# Mutating a nanobody against methionine sulfoxide reductase MsrB

The nanobody covered a patch of peptide methionine sulfoxide reductase MsrB made of strands and loops, where aromatic side chains lay among polar and charged ones. All structures and binding outcomes here came from computation, not experiment.

Target sequence: MREIEKSKEEWQSELTGQQCFVLFEKGTERPFSHPFNDNKEKGTYVCAACGTPLFSSETKYESGSGWPSFFQPISSENVEEITDRSHGMVRTEVVCRKCGGHLGHVFNDGPKPTGLRYCMNGVAMKFDKTE

Starting nanobody, numbered sequentially: QVQLVESGGGLVQAGGSLRLSCAASGRISRIIIMGWYRQAPGKQRELVAAILSDGGTHYGDFVKGRFTISRGNAKNTVYLQMNSLSVEDTAVYYCAATLGYGGDDGDYYSPSPFYWGQGTQVTVSS

Structure prediction before any mutation:
Amino acid sequence: MREIEKSKEEWQSELTGQQCFVLFEKGTERPFSHPFNDNKEKGTYVCAACGTPLFSSETKYESGSGWPSFFQPISSENVEEITDRSHGMVRTEVVCRKCGGHLGHVFNDGPKPTGLRYCMNGVAMKFDKTE
Amino acid sequence: QVQLVESGGGLVQAGGSLRLSCAASGRISRIIIMGWYRQAPGKQRELVAAILSDGGTHYGDFVKGRFTISRGNAKNTVYLQMNSLSVEDTAVYYCAATLGYGGDDGDYYSPSPFYWGQGTQVTVSS
């Protein structure tokens, strides 16, 4: 069970249509479309639905994939990794553990120190800038 | 599932031009993004240019209109035309591709693993 559970209508009243599509209908934003691809500011990326801290800007790197990419979450307890075997392919989905919102996928082609690429939809996150 | 072979690298004087080519083989019908990435010694790999299966293009900020990505007639080849080269453009240039993660509906853009070429050296002398 999720720490936060809301009906579809409740989420729709709090989020944009695109946020709901990505977070709760497992949509994917077009590559190279979200400003977080180019965001170099220091801060924390949080779940757009529930505010859970997900990634620090310090783990963000330029993957060139077209989606915001991180080599490590702030805490492994804040995300959940789910094997996705749909369509005859195997990927690892990443969701926000608190609300279950779809964030993106993780791959093994990332940089040191982890070798991981957390490839996230920018629409699924908000950014809390640090000064 | 795909193999990528770059060509066209070499030594060029500042202000000059080069054209890089990348030929893909294997499961090329599944390719949704192809692009060029570069890595200079001691620096992180960075996007130079990408072309999506629908023809959309994207360029790294440092390109500033000097480079153009294009697709060949058979759509299994991409080119990078590099003009007005400077010493800062010296790097190994890699071709890369990602494959679609689509079900019955086909060509959805979705986060996917990268396939990389071996790289081609571009050296710009002053």

Initially, the binder's CDR1, CDR2 and framework gathered around target P31 and F32, while CDR3 reached target W67, R91, F107 and R117. Each candidate was built on the running best and compared with it. Residues belong to the binder unless labelled as the target's.

## 1. D54→W + G56→D + S110→D

In CDR2, D54 formed a salt bridge with target R30, which G56 grazed; in CDR3, S110 hydrogen-bonded to target R91. The candidate ranked worse. W54 lay against target P31, D56 found no stable partner, and D110 bonded to target T28, H87 and R91. These added contacts did not explain the decline.

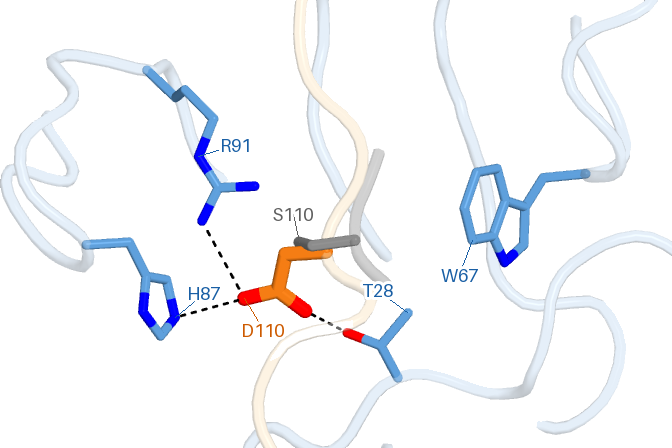
S110→D near target T28, H87 and R91, with the old side chain gray, the new one orange and target residues blue. Each close-up shows one of several predicted models, with close polar atoms joined by dashes; the text counts only contacts that most of the models share.

## 2. G102→L + S110→Q + S112→W

Within CDR3, G102 brushed target H87 and M89, S110 bonded to target R91, and the S112 backbone bonded to target R117. Predicted affinity fell. Q110 traded its hydrogen bond for contact with target W67, W112 added target M89, and L102 had no lasting contact. P111 lost target F107, suggesting that the extra bulk disturbed the loop.

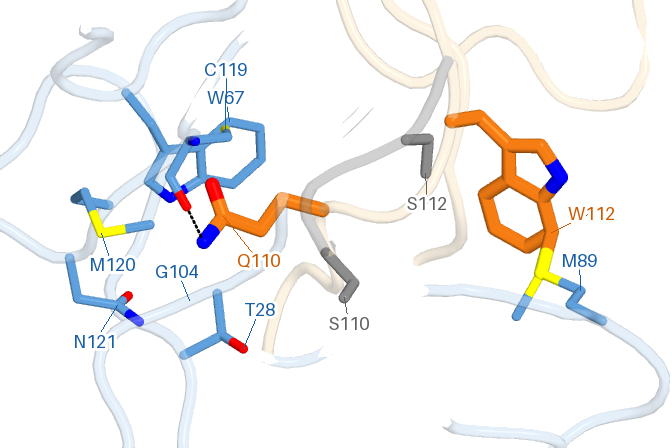
S110→Q + S112→W with target W67, M89 and C119.

## 3. G106→P + P111→M + S112→G

In CDR3, G106 had no stable partner, P111 rested on target W67, F107 and C119, and S112 bonded through its backbone to target R117. The modelled interface improved, and this became the running best.

M111 kept proline's contacts and added target T28, G104, M120 and N121. G112 retained the backbone bond, while P106 stayed unengaged. Long, flexible methionine probably filled this pocket more completely, although no mutation was tested alone here.

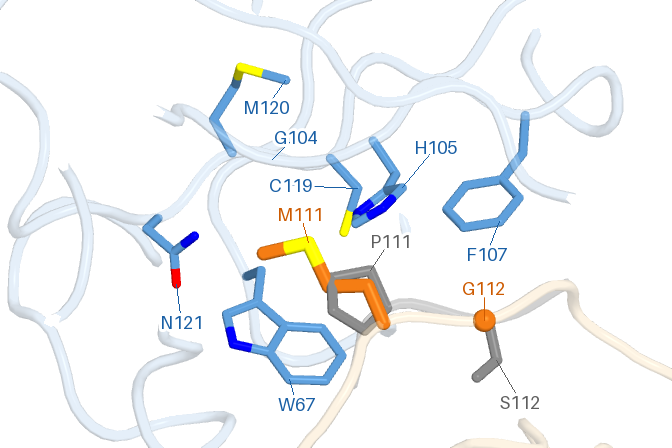
P111→M + S112→G with target W67, F107, C119 and M120.

## 4. L52→F + D54→N + Y109→A

L52 in CDR2 touched target P31 and F32, and D54 paired with target R30. Y109 in CDR3 covered target R30 and P31, its backbone bonding to target T28. The result was a far poorer predicted binder. F52 kept leucine's partners, but N54 lost the salt bridge and A109 only skimmed target T28. Removing tyrosine's broad ring plausibly contributed.

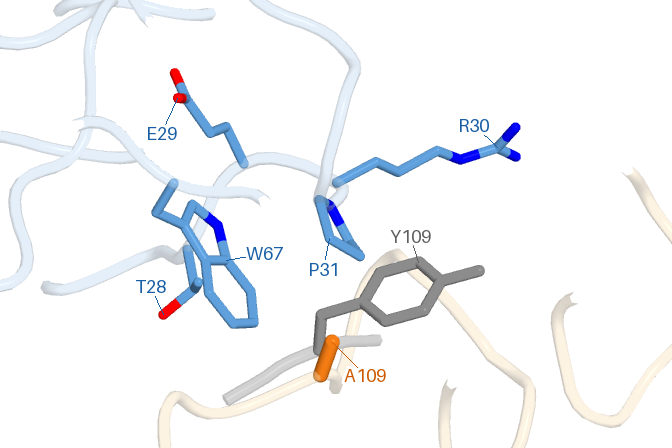
Y109→A beside target T28, R30 and P31.

## 5. L52→G + G100→L + P113→S

L52 sat against target P31 and F32; in CDR3, G100 grazed target M89 and P113 met target F107. The modelled interface deteriorated sharply. Neither G52 nor L100 held a contact, S113 made only faint ones, and framework L47 lost target F32. Thinning two hydrophobic patches at once was the likely cost.

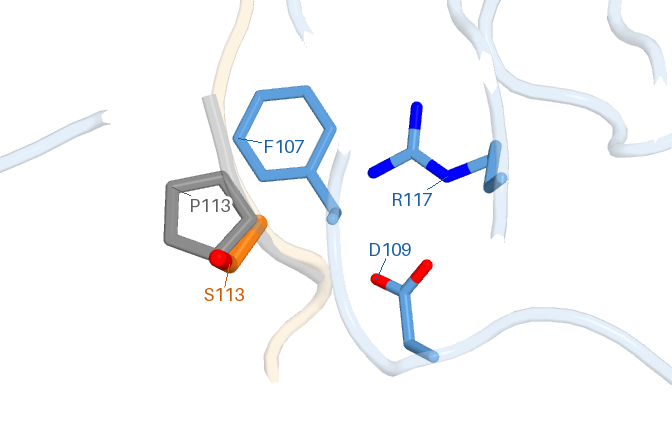
P113→S near target F107, D109 and R117.

## 6. Y108→L + M111→L + P113→V

Y108 in CDR3 had no regular partner, M111 filled the pocket by target W67, and P113 touched target F107. This combination ranked far worse. The pose shifted: L111 kept only target W67, F107 and C119, V113 disengaged, and L108 brushed target H87. Several backbone hydrogen bonds also disappeared, suggesting a poorly seated CDR3.

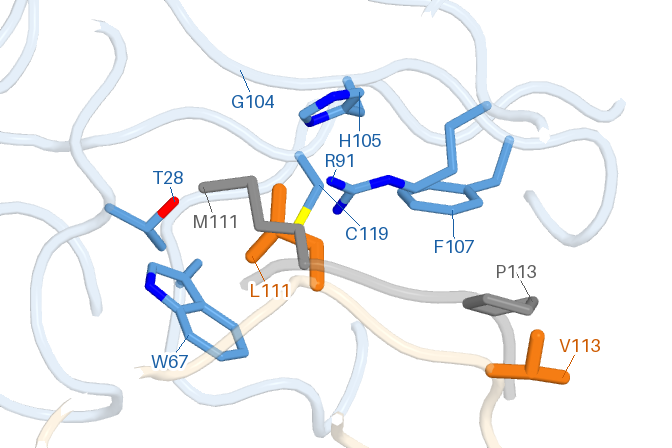
M111→L + P113→V with target W67, F107 and C119.

## 7. I33→F + L52→T + M111→F

I33 in CDR1 contacted target P31, F32 and W67, L52 shared the first two, and M111 occupied the pocket. Together the mutations were predicted to be strongly deleterious. No reliable binding pose emerged, so contacts could not explain the outcome. The two rigid rings may have been hard to accommodate.

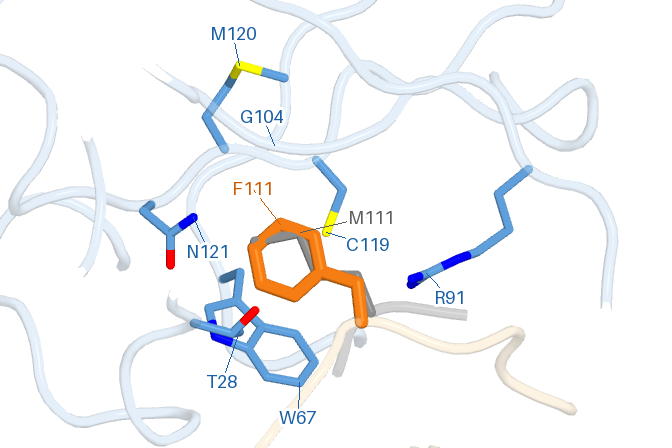
M111→F with target W67, C119 and M120.

## 8. I33→L + Y101→G + S110→T

I33 touched target P31, F32 and W67, Y101 in CDR3 leaned on target H87, and S110 only skimmed target T28, W67, M89 and R91. Predicted affinity rose, and all three mutations were carried forward.

T110 lay against target H87 and hydrogen-bonded to target R91. L33 kept target F32, I32 took over target W67, and G101 made little contact. R27 also bonded to the backbone of target G88. Threonine's pairing of methyl and hydroxyl may have suited this mixed surface, but the CDR1 rearrangement could equally have helped.

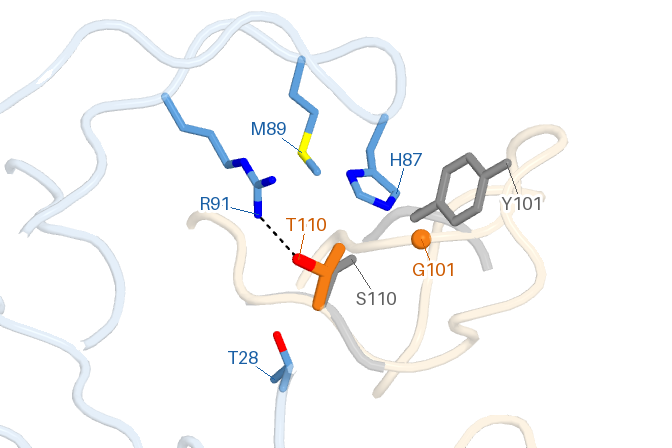
S110→T + Y101→G near target H87, M89 and R91.

## 9. D107→H + G112→V + F114→T

Along CDR3, D107 grazed target G27 and T28, and G112 bonded to target R117. F114 lay across target S65, D109 and R117, its backbone bonding to that aspartate. The candidate ranked far worse. H107 was unengaged, while V112 and T114 kept only slight contacts and lost both backbone bonds. Side chains branching close to the backbone may have distorted this stretch.

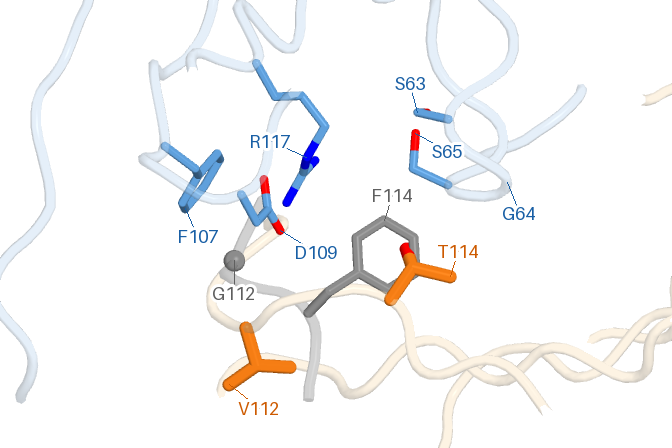
F114→T + G112→V with target S65, D109 and R117.

## 10. M111→L

M111 reached target T28, W67, G104, F107, C119, M120 and N121. With this single mutation, predicted affinity fell steeply. L111 no longer reached target M120 or N121, and the backbone bonds from G112 and F114 vanished. Hydrophobicity alone was apparently insufficient: methionine's longer, unbranched shape probably let it fill the pocket while keeping its neighbours aligned.

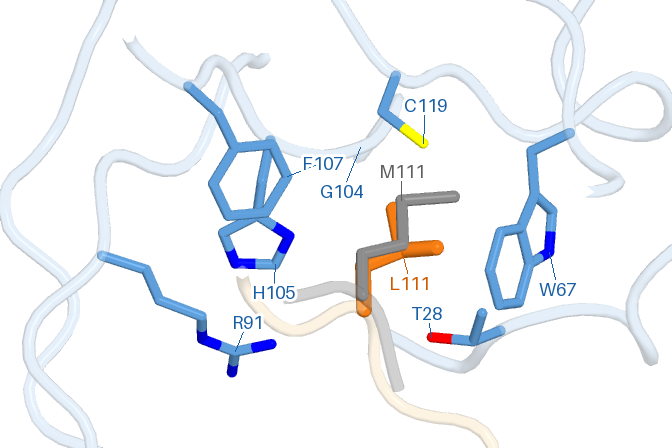
M111→L among target W67, F107 and C119.

## 11. L99→Y + Y109→I + F114→Y

L99 in CDR3 brushed target M89, Y109 covered target R30 and P31, and F114 met target S65, D109 and R117. A much poorer predicted binder resulted. Y99 engaged target M89, and I109 exchanged target P31 for T28. Y114 bonded to the backbone of target S63 but lost the bond to target D109. Accommodating its hydroxyl may have displaced the loop, though the effects were not separated.

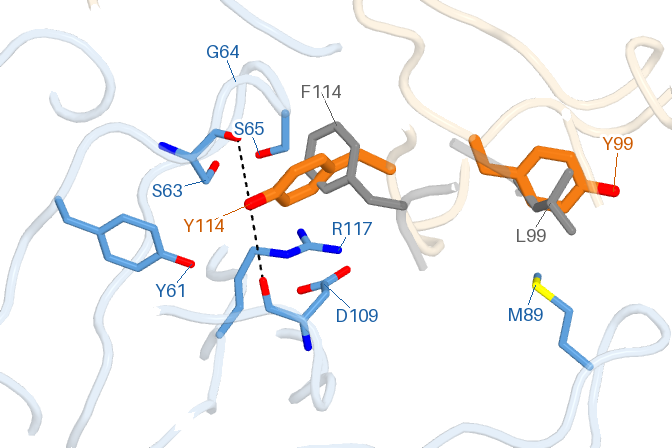
F114→Y + L99→Y with target S63, S65, M89 and D109.

## 12. R30→N + L33→K + L52→V

The binder's R30, in CDR1, bonded to the backbone of target H87; L33 touched target F32, and L52 touched target P31 and F32. The modelled interface deteriorated. N30 lost the bond, V52 lost target F32, and K33 contacted target F32 and S65. A shorter side chain and a new charge probably suited this hydrophobic patch less well.

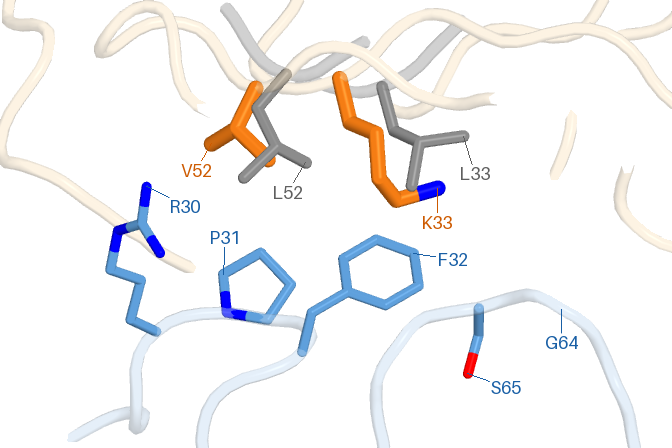
L33→K + L52→V around target P31, F32 and S65.

## 13. T98→I

T98, near the start of CDR3, had no persistent target contact. The mutation was predicted to be beneficial and entered the running best. I98 settled against target S65, although T110 lost its bond to target R91. The larger nonpolar side chain likely closed a gap at the interface.

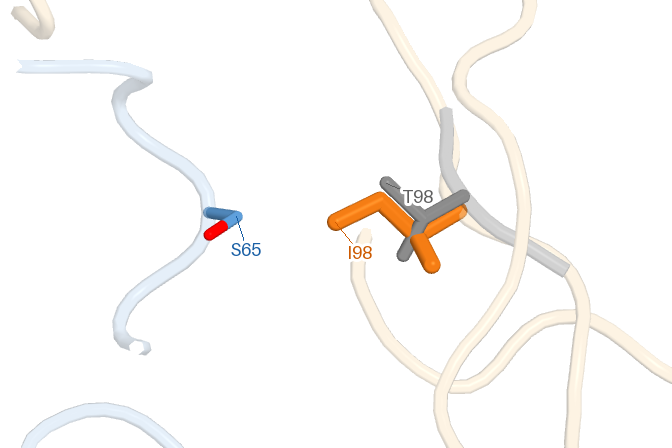
T98→I beside target S65.

## 14. G112→I

G112 hydrogen-bonded through its backbone to target R117. The candidate ranked far worse. I112 touched target M89 but lost that bond. Valine had also lost it, whereas serine and tryptophan had kept it, suggesting that branching next to the backbone was particularly disruptive.

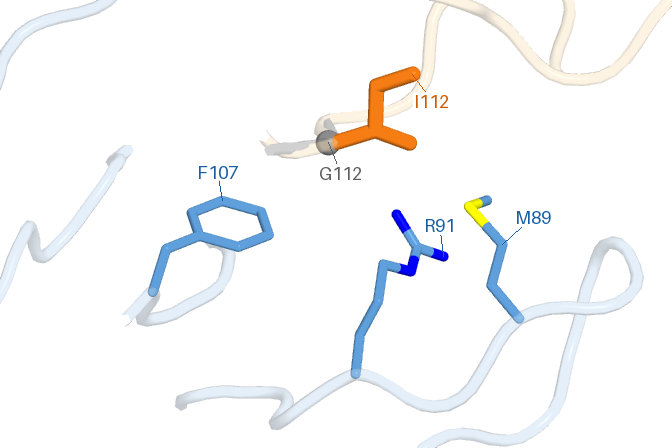
G112→I near target M89, R91 and F107.

## 15. F114→L

F114 rested on target S65 and R117, with a backbone bond to target D109. Predicted affinity fell. L114 preserved the bond but lost both packing contacts, implying that the flat aromatic ring provided coverage that leucine could not.

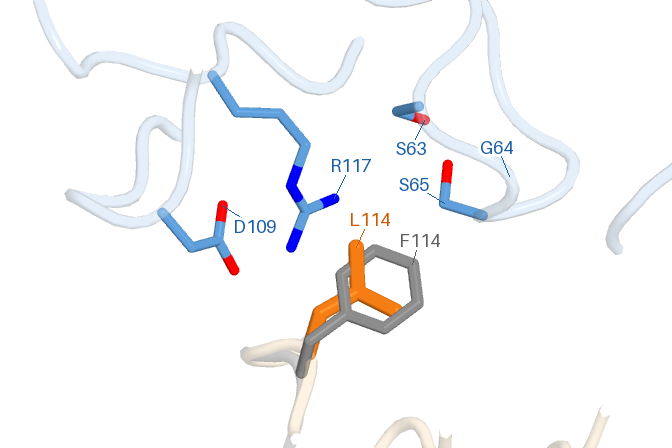
F114→L with target S65, D109 and R117.

## 16. D54→L

D54 formed the salt bridge with target R30. The mutation was predicted to be neutral, and the running best stayed unchanged. L54 had no stable partner, while D105 and D107 gained contacts with target H87. Either the salt bridge contributed little or these gains offset its loss.

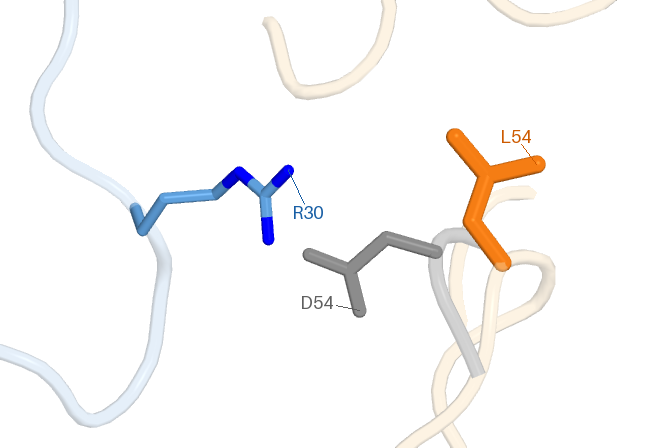
D54→L beside target R30.

## The final design

Candidate 13 was the best overall, ranking far better than the start, with a confidently predicted interface. It carried I33→L + T98→I + Y101→G + G106→P + S110→T + P111→M + S112→G.

Final sequence: QVQLVESGGGLVQAGGSLRLSCAASGRISRIILMGWYRQAPGKQRELVAAILSDGGTHYGDFVKGRFTISRGNAKNTVYLQMNSLSVEDTAVYYCAAILGGGGDDPDYYTMGPFYWGQGTQVTVSS

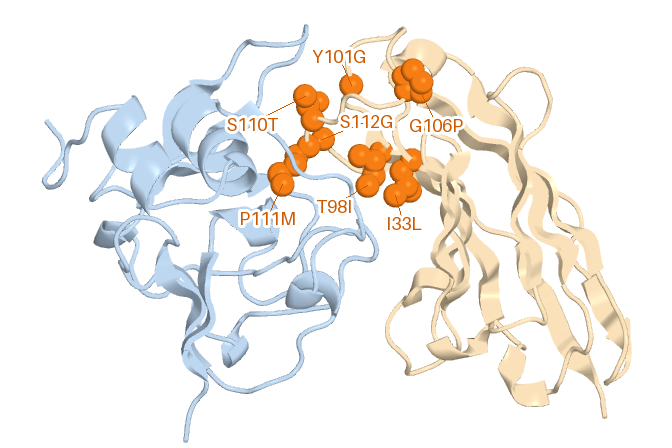
The final complex, with the target pale blue, the binder pale orange and side chains that differ from the start as orange spheres.

## What MsrB wants from a binder

The predictions favored a closely seated CDR3. Single mutations supported methionine at 111, reaching past target W67 to M120 and N121; glycine at 112, bonding to target R117; phenylalanine at 114, covering target S65 and R117; and isoleucine at 98, against target S65.

Combined mutations suggested, less firmly, leucines at 33 and 52 around target F32, tyrosine at 109 over target R30 and P31, threonine at 110 beside target H87, and proline at 113 against target F107. The salt bridge from position 54 appeared dispensable.

The predictions disfavored leucine at 111, β-branched residues at 112, loss of the ring at 114, and combinations that thinned the hydrophobic cover on target F32.